# Minibinder mutations at a cupin protein interface

The target is a cupin domain-containing protein from Bacillales, possibly one domain of a longer chain.

Target sequence: MNLERLEQAFGSLVSPTPAQLRHALVSLSPCMEQLGPYIPEPLNLPYGRKVLFSTPHVEVVLIHLPTEQESIPHNHGDSFGWELVVSGTLTNMIYVQTNNENEVLRAQTTHVSTGEYYFVEPGEIHAIRNNGQSPVVSINVYSPPLRNCRQYCPFEPTT

Starting minibinder, 65 residues: MKFRKGMTPNEFAIAVYELMHKLPGKSFEETFEANKFEFEMKQDEGYAEVTDKYGNSAEVRNPYV

In silico complex, binder last:
Amino acid sequence: MNLERLEQAFGSLVSPTPAQLRHALVSLSPCMEQLGPYIPEPLNLPYGRKVLFSTPHVEVVLIHLPTEQESIPHNHGDSFGWELVVSGTLTNMIYVQTNNENEVLRAQTTHVSTGEYYFVEPGEIHAIRNNGQSPVVSINVYSPPLRNCRQYCPFEPTT
Amino acid sequence: MKFRKGMTPNEFAIAVYELMHKLPGKSFEETFEANKFEFEMKQDEGYAEVTDKYGNSAEVRNPYV
Repeated sequence: MNLERLEQAFGSLVSPTPAQLRHALVSLSPCMEQLGPYIPEPLNLPYGRKVLFSTPHVEVVLIHLPTEQESIPHNHGDSFGWELVVSGTLTNMIYVQTNNENEVLRAQTTHVSTGEYYFVEPGEIHAIRNNGQSPVVSINVYSPPLRNCRQYCPFEPTT
Repeated sequence: MKFRKGMTPNEFAIAVYELMHKLPGKSFEETFEANKFEFEMKQDEGYAEVTDKYGNSAEVRNPYV
């Protein structure tokens, strides 16, 4: 995986549709075996996060989620995107807002296995977690690049 | 008080991340502004350079996935 490949896949995209963005992500499939040296280690976050490529229209991010780690619940501002799981199994937790605008309840949990894609809906509130026994690696693409994302407090009725 | 004079960069970055859990409904930037941090967003690199009133500073990673 190098800058030339990322430029070829994403560099000419201008306000892409979800299908165009997914097609560009799929075009990286021959390079997925070359990700090893780029996999980010966690640094003051529960997981590793590295921007691989960015233009005014798209952002490409590599994620490393160790076992038992999770993100905070958050949205993606006005952006949409795709999350491709390269290795491991990602637990995706979808939230809905309560009457308290800053509080969310878990509404759905899904599992995204190696080779599967997850679509990021505009306005969707989610968190990710690794409930498996091996690290999760994913490539996430967003359009436009992430701005003004918000985090939320999960309402958890159990200890 | 979680923020104090003489924090290491790693201690400071962790404290900022924990603060985000306590200030729901705000963006990354809004969290910095609300706490009167000085910051510079390094969007292409996926972090912000953040400094508090005590002079503690760190690279604070964008947490959104």

The site combines target strands, bearing Arg49, Ile63, His126, Ile128 and Tyr142, with loops that include Leu43 to Tyr47 and Leu146 to Cys153. The binder meets the first of these loops with its first helix and third strand, and the second with the loop following that helix. Its C-terminal tail reaches target His74, His76 and His126.

All structures and binding effects described here come from computation, not from measurement. Each variant is made from, and compared with, the current lead, which at first is the starting design.

## Proline in place of Arg61

With proline in place of Arg61, predicted binding is essentially unchanged. The arginine, in the binder's third strand, rests against target Leu45, and proline keeps that contact while also touching target Asn44. The long, positive side chain therefore seems dispensable, but proline brings no clear advantage and is not kept.

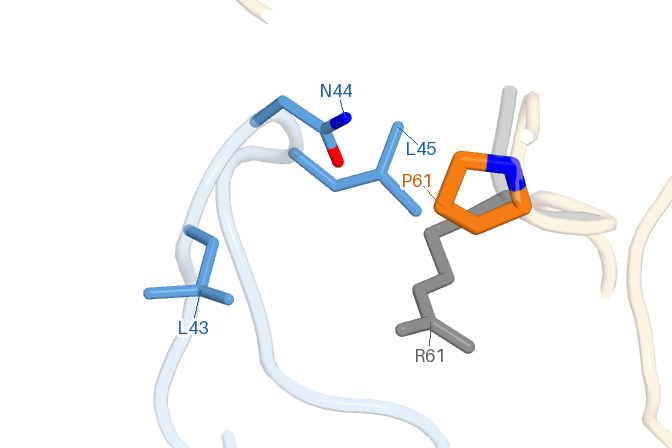
Proline (orange) in place of binder Arg61 (gray), with target Leu43, Asn44 and Leu45 in blue. Throughout, dashed lines are the polar contacts of just the one model drawn; the text follows the consensus of the predictions, so the two can differ.

## Threonine in place of Ser27

Threonine in place of Ser27 is predicted to strengthen binding greatly. From its binder loop, serine only grazes target Asn148, Cys149 and Arg150, whereas threonine sits against Asn148 and Arg150. Threonine keeps the hydroxyl and adds a methyl group, which plausibly fills a small gap. This variant becomes the current lead.

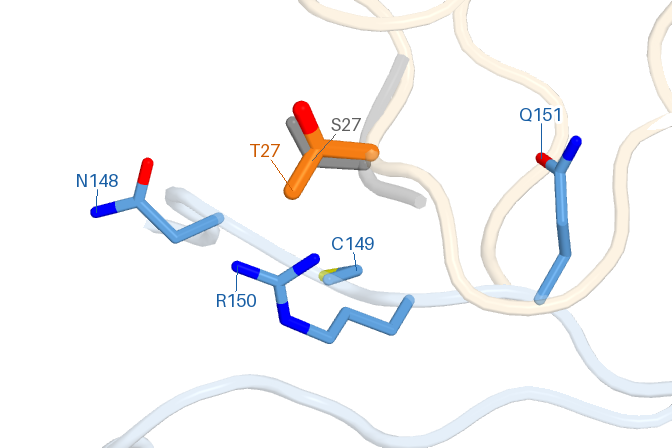
Threonine in place of binder Ser27, beside target Asn148, Cys149 and Arg150.

## Leucine in place of Thr27, tryptophan in place of Tyr64

Leucine in place of Thr27, together with tryptophan in place of Tyr64, is strongly disfavored by the calculation. In the current lead, Thr27 contacts target Asn148 and Arg150, while Tyr64, in the tail, lies against target His74 and Cys149. The variant has no reliable bound arrangement. Either larger side chain could crowd the interface, and this pair cannot tell us which. Neither is kept.

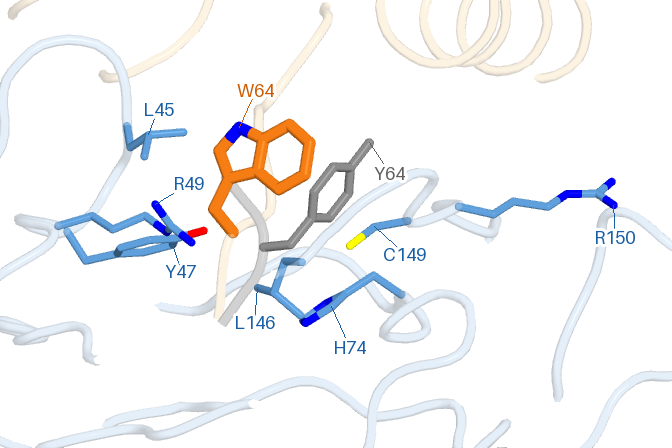
Tryptophan in place of binder Tyr64, near target Arg49, His74 and Cys149.

## Tyrosine in place of Ala13

With tyrosine in place of Ala13, the modelled interaction gets much weaker. Alanine's methyl group, on the binder's first helix, touches target Asn44, and the variant cannot be placed on the target with confidence. There is probably too little room for an aromatic ring where helix meets loop. Alanine stays.

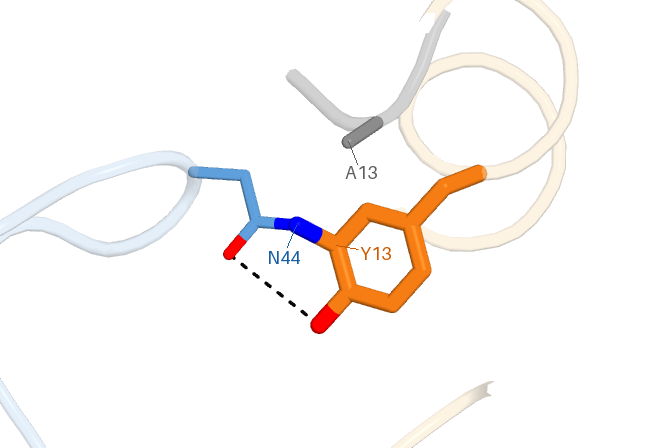
Tyrosine in place of binder Ala13, next to target Asn44.

## Glutamate in place of Arg61

Glutamate in place of Arg61 is favored by the calculation. It preserves the contact with target Leu45 and adds a hydrogen bond to the backbone of target Asn44. Binder Asn10 also gains a hydrogen bond to that asparagine, while the backbone of binder Glu59 loses one. Unlike arginine's side chain, a carboxylate can accept hydrogen bonds from backbone NH groups, which may explain the gain. Glu61 joins Thr27 in the current lead.

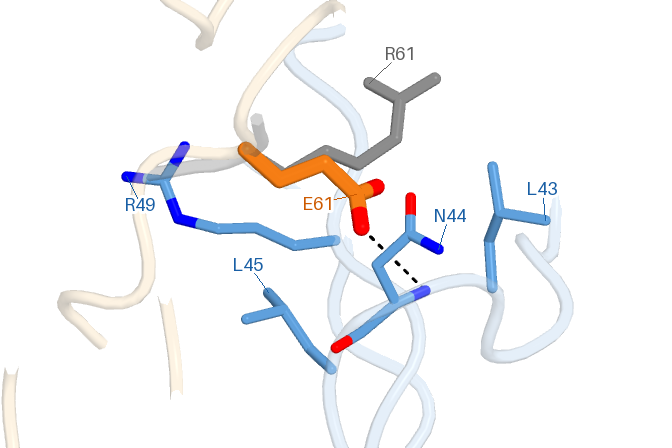
Glutamate in place of binder Arg61, with target Leu43, Asn44, Leu45 and Arg49.

## Lysine in place of Gly25

Lysine in place of Gly25 is predicted to weaken binding sharply. This binder loop glycine uses its backbone to hydrogen-bond with target Arg150 and the backbone of target Gln151. With lysine, no dependable complex emerges. Glycine allows backbone angles and close approaches that other residues resist, and the loop may need that freedom. Gly25 is retained.

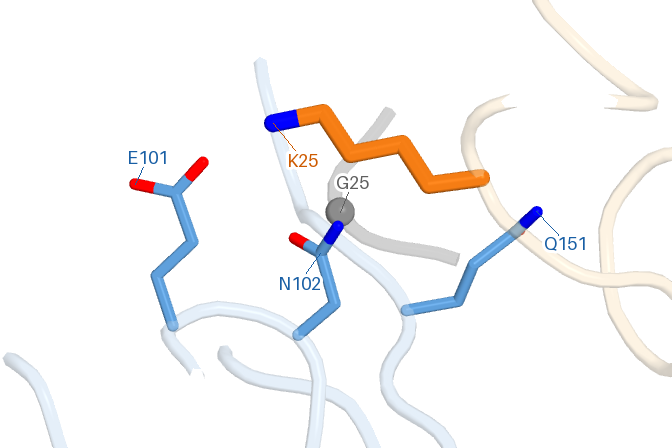
Lysine in place of binder Gly25, overlaid on the earlier design's pose near target Glu101, Asn102 and Gln151.

## Glutamate in place of Gly25

Glutamate in place of Gly25 is heavily disfavored by the calculation. The loop's backbone hydrogen bonds survive, and the new side chain touches target Tyr152. Farther away, contacts shift: binder Asn10 and Ile14 lose target Asn44, and binder Tyr17 trades target Pro46 for Asn44. Since both charges fare badly here, the likelier problem is having a side chain at all. Glycine stays.

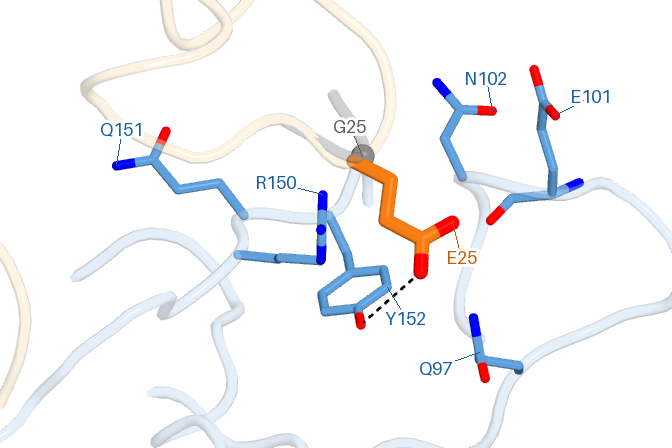
Glutamate in place of binder Gly25, among target Asn102, Arg150, Gln151 and Tyr152.

## Aspartate in place of Glu45

With aspartate in place of Glu45, the modelled interaction gets far weaker. Both versions of this binder loop residue merely brush target Val51. Elsewhere, binder Lys26 loses its backbone hydrogen bond with target Gln151, but the local contacts do not explain so large an effect. The mutation is dropped.

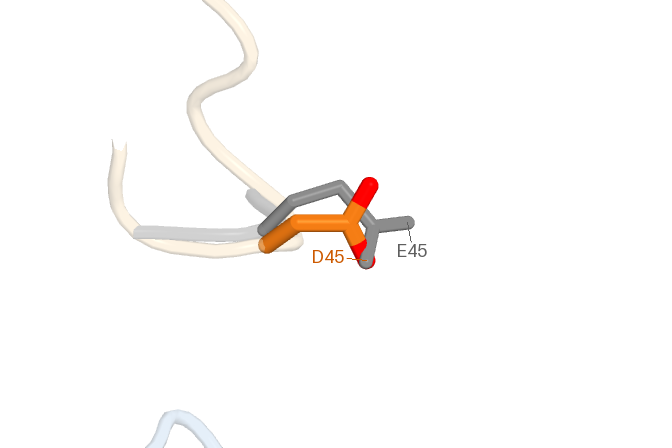
Aspartate in place of binder Glu45, with no target residue close enough to be drawn.

## Aspartate in place of Glu38, tyrosine in place of Gln43

Combining aspartate in place of Glu38 with tyrosine in place of Gln43 is predicted to weaken binding greatly. Binder Glu38, in the first strand, has no consistent target contact, while binder Gln43, in a loop, touches and hydrogen-bonds to target Arg147. The variant's placement is uncertain. Aspartate generally suits strands poorly and might unsettle the fold, but the two effects cannot be separated. The current lead stands.

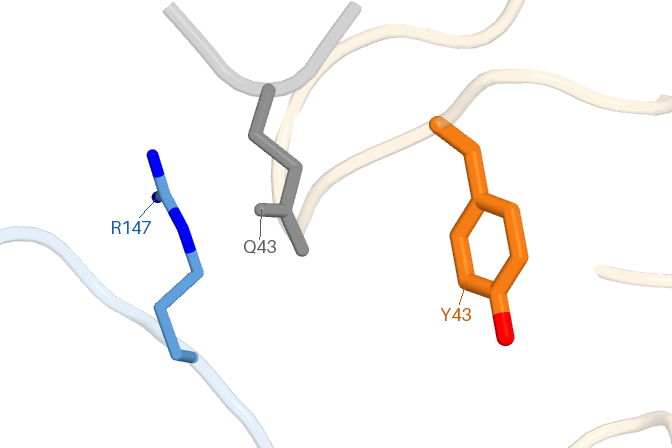
Tyrosine in place of binder Gln43, overlaid on the earlier design's pose beside target Arg147.

## Tryptophan in place of Tyr64

Tryptophan in place of Tyr64, on its own, leaves predicted binding about the same. The larger ring keeps contact with target His74 and Cys149 and spreads onto Leu146, Arg150 and Gln151. However, target Gln151 loses its hydrogen bonds with the tyrosine and with the backbones of binder Leu23 and Lys26. These changes may cancel, and Tyr64 stays. The result points to leucine at binder position 27 as the likelier problem in the earlier pair, although position 61 has changed since then.

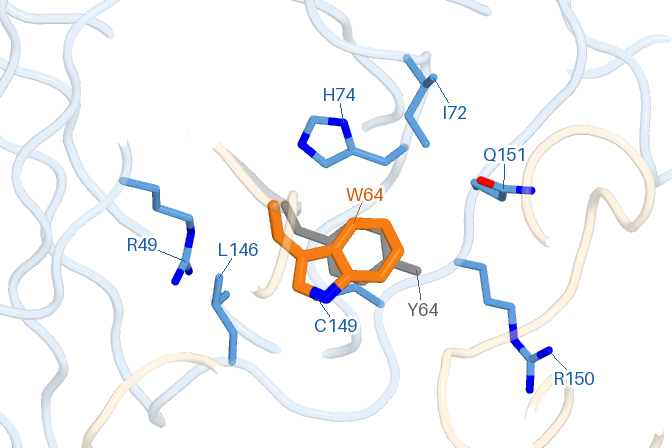
Tryptophan in place of binder Tyr64, with target His74, Leu146, Cys149, Arg150 and Gln151.

## Tyrosine in place of Glu30

Tyrosine in place of Glu30 is strongly disfavored by the calculation. Glu30, on the binder's second helix, forms a salt bridge with target Arg150, and the variant finds no convincing position on the target. A bulky, neutral ring cannot reproduce that charge pairing, which probably contributes to the loss. Glu30 remains.

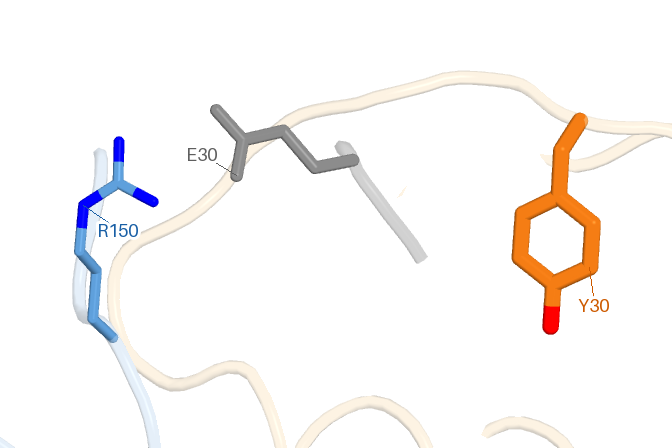
Tyrosine in place of binder Glu30, overlaid on the earlier design's pose beside target Arg150.

## Methionine in place of Phe28, tyrosine in place of Gln43

With methionine in place of Phe28 and tyrosine in place of Gln43, the modelled interaction gets stronger. Position 28, in the binder's second helix, only skims target Cys149 before and after. Tyrosine gives up glutamine's hydrogen bond to target Arg147 but still lies against it, and aromatic rings often pair well with arginine. Binder Glu61 gains contact with target Leu43 and a hydrogen bond to the backbone of target Leu45, while binder Asn10 and Leu23 lose their hydrogen bonds to the target.

Neither mutation can be credited alone, and both enter the current lead. Tyr43 is evidently tolerable in this setting, which casts suspicion on Asp38 in the earlier pairing.

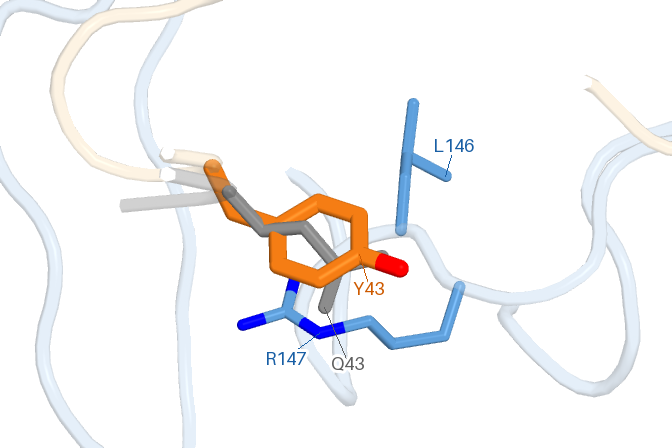
Tyrosine in place of binder Gln43, near target Leu146 and Arg147.

## Serine in place of Tyr64

Serine in place of Tyr64 is predicted to weaken binding by a wide margin. Tyrosine fits against target His74 and Cys149 and hydrogen-bonds to target Gln151, whereas the serine variant gives no trustworthy complex. Serine retains a hydroxyl but lacks the reach and surface of a ring. Given that tryptophan is tolerated, aromatic bulk seems to be what matters. Tyr64 is kept.

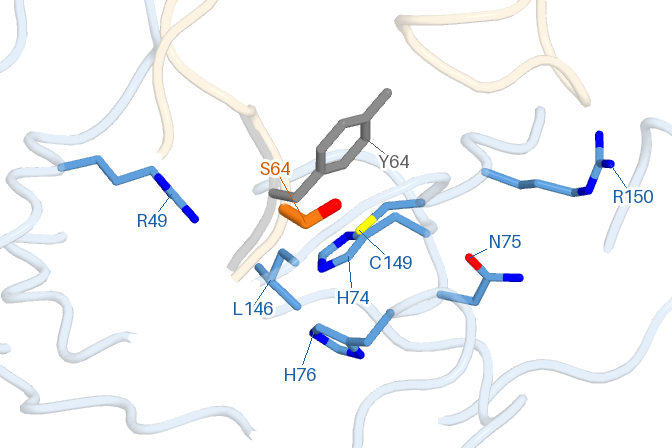
Serine in place of binder Tyr64, with target Arg49, His74, His76 and Cys149.

## Alanine in place of Thr27, tryptophan in place of Asn62

The variant with alanine in place of Thr27 and tryptophan in place of Asn62 is sharply disfavored by the calculation. Alanine still meets target Asn148 but loses Arg150. In the binder's tail, Asn62 rests on target Arg49 and hydrogen-bonds to it through the backbone, while tryptophan makes only glancing contacts. Binder Lys26 and Tyr64 also lose their hydrogen bonds to target Gln151. Either mutation could be responsible, and neither is carried forward.

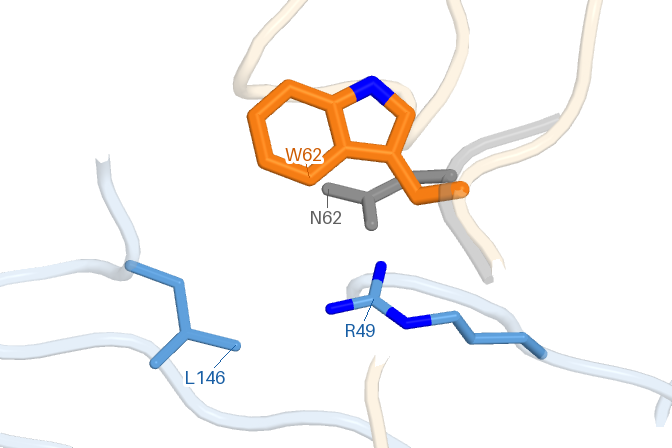
Tryptophan in place of binder Asn62, beside target Arg49 and Leu146.

## Tyrosine in place of Asp44, threonine in place of Tyr64

Tyrosine in place of Asp44, with threonine in place of Tyr64, makes the modelled interaction much weaker. In the current lead, the loop residue Asp44 hydrogen-bonds to target Ser54, and Tyr64 covers target His74 and Cys149. The variant's geometry is too uncertain to read. Judging from serine at binder position 64, losing the ring might be enough, so the effect at position 44 remains unknown. Both mutations are dropped.

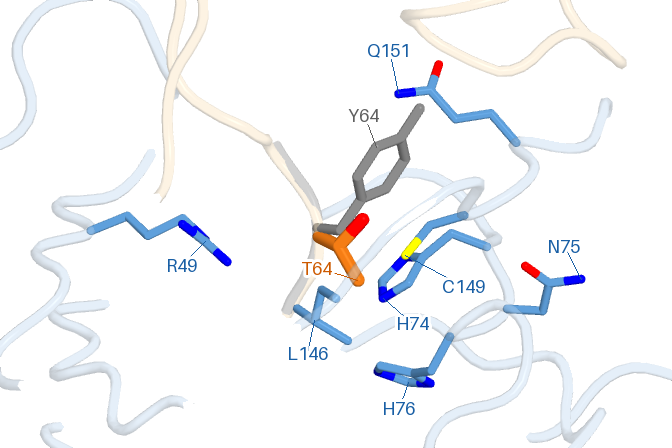
Threonine in place of binder Tyr64, with target His74, Cys149 and Gln151.

## Tyrosine in place of Thr27, lysine in place of Asp44

Together, tyrosine in place of Thr27 and lysine in place of Asp44 are predicted to weaken binding severely. They remove the threonine that fits against target Asn148 and Arg150 and the aspartate that bonds to target Ser54, and no well-defined complex results. Crowding at the first position and charge reversal at the second are both plausible causes. The current lead is unchanged.

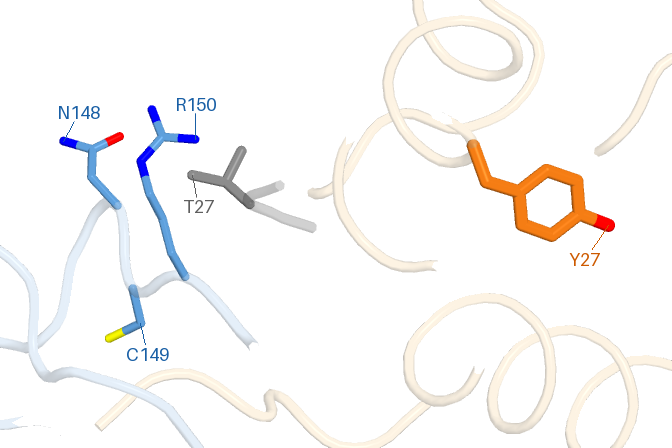
Tyrosine in place of binder Thr27, overlaid on the earlier design's pose near target Asn148, Cys149 and Arg150.

## Isoleucine in place of Val65

Isoleucine in place of Val65 is neither favored nor disfavored by the calculation. The binder's terminal valine nestles among target Tyr47, Ile63 and Ile128, and its backbone hydrogen-bonds to target His74, His76, His126 and Tyr142. Isoleucine adds contact with target Arg49 and Ser71 but loses the bond to Tyr142. The pocket appears to accept the extra carbon without net benefit, so valine stays.

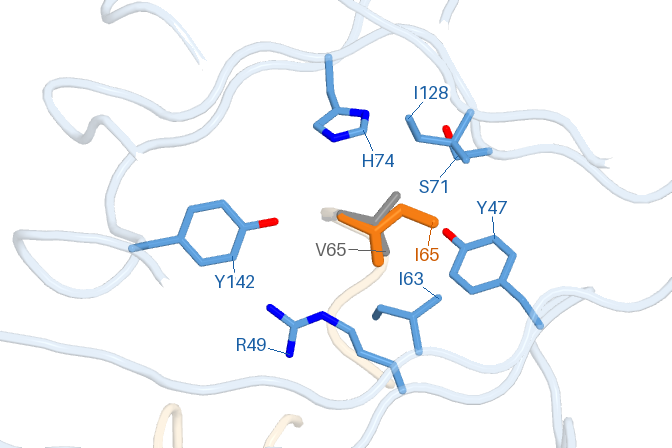
Isoleucine in place of binder Val65, among target Tyr47, Ile63, Ser71, Ile128 and Tyr142.

## Phenylalanine in place of Tyr43, proline in place of Asp44

With phenylalanine in place of Tyr43 and proline in place of Asp44, the modelled interaction gets far weaker. Phenylalanine maintains the contact with target Arg147, while proline touches target Ser54 without aspartate's hydrogen bond. That lost bond, or proline's restriction of the binder loop, may be the cause, though the missing tyrosine hydroxyl cannot be ruled out. Neither mutation is kept.

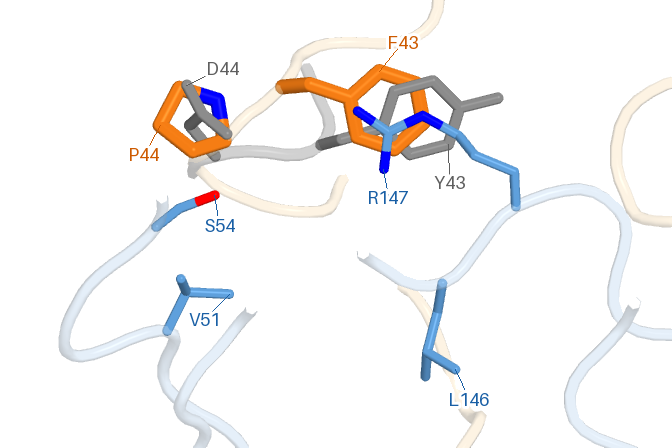
Phenylalanine and proline in place of binder Tyr43 and Asp44, with target Val51, Ser54, Leu146 and Arg147.

## Tyrosine in place of Glu61

Tyrosine in place of Glu61 is predicted to weaken binding. The ring still contacts target Leu43 and Leu45, but glutamate's hydrogen bonds to the backbone of target Asn44 and Leu45 disappear. Binder Asn62 also loses its backbone bond to target Arg49, while binder Glu59 regains one to target Asn44. As arginine and proline also suggest, touching this loop seems less useful than hydrogen-bonding to it. Glu61 stays.

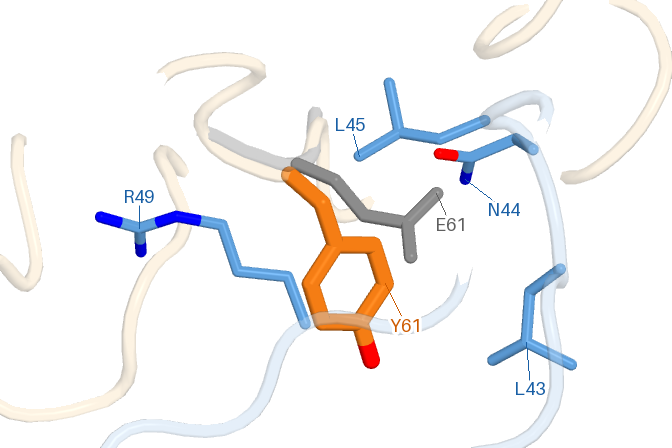
Tyrosine in place of binder Glu61, with target Leu43, Asn44, Leu45 and Arg49.

## The final design

The best design in the series carries threonine in place of Ser27, methionine in place of Phe28, tyrosine in place of Gln43 and glutamate in place of Arg61. It is predicted to bind much more strongly than the starting design, and its interface is modelled with confidence.

Final sequence: MKFRKGMTPNEFAIAVYELMHKLPGKTMEETFEANKFEFEMKYDEGYAEVTDKYGNSAEVENPYV

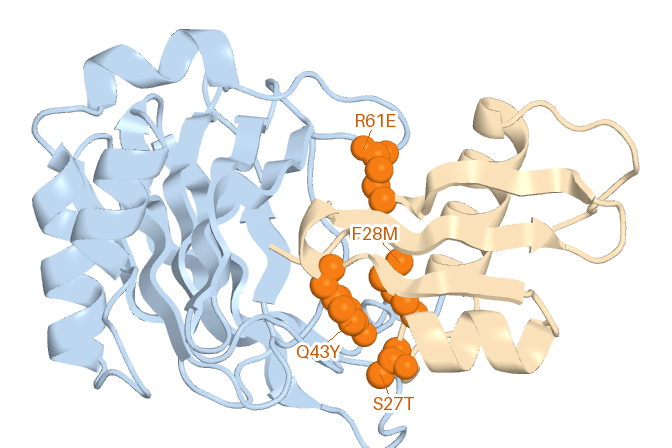
The whole final complex, with the target in pale blue, the binder in pale orange and the side chains that differ from the start as orange spheres.

## What this target wants from a binder

The predictions favor a tail ending in valine or isoleucine at binder position 65, with its side chain in the hydrophobic pocket and its backbone near the target's histidines. Position 64 calls for a large aromatic residue, either tyrosine or tryptophan, and small polar residues are best avoided there. Binder Asn62 holds the tail against target Arg49.

Along the target loop from Asn148 to Gln151, the calculation prefers glycine at binder position 25, compact threonine at 27, and glutamate at 30 to pair with target Arg150. At the target loop from Leu43 to Leu45, it prefers alanine to a bulky ring at binder position 13, and glutamate at 61 to accept backbone hydrogen bonds.

Binder Met28 and Tyr43 are favored as a pair, and the support for keeping Glu38, Asp44 and Asn62 likewise comes only from paired mutations. The predictions argue against adding a side chain at binder position 25, enlarging 27, removing the salt bridge at 30 or shortening Glu45, although the contacts leave that last preference unexplained.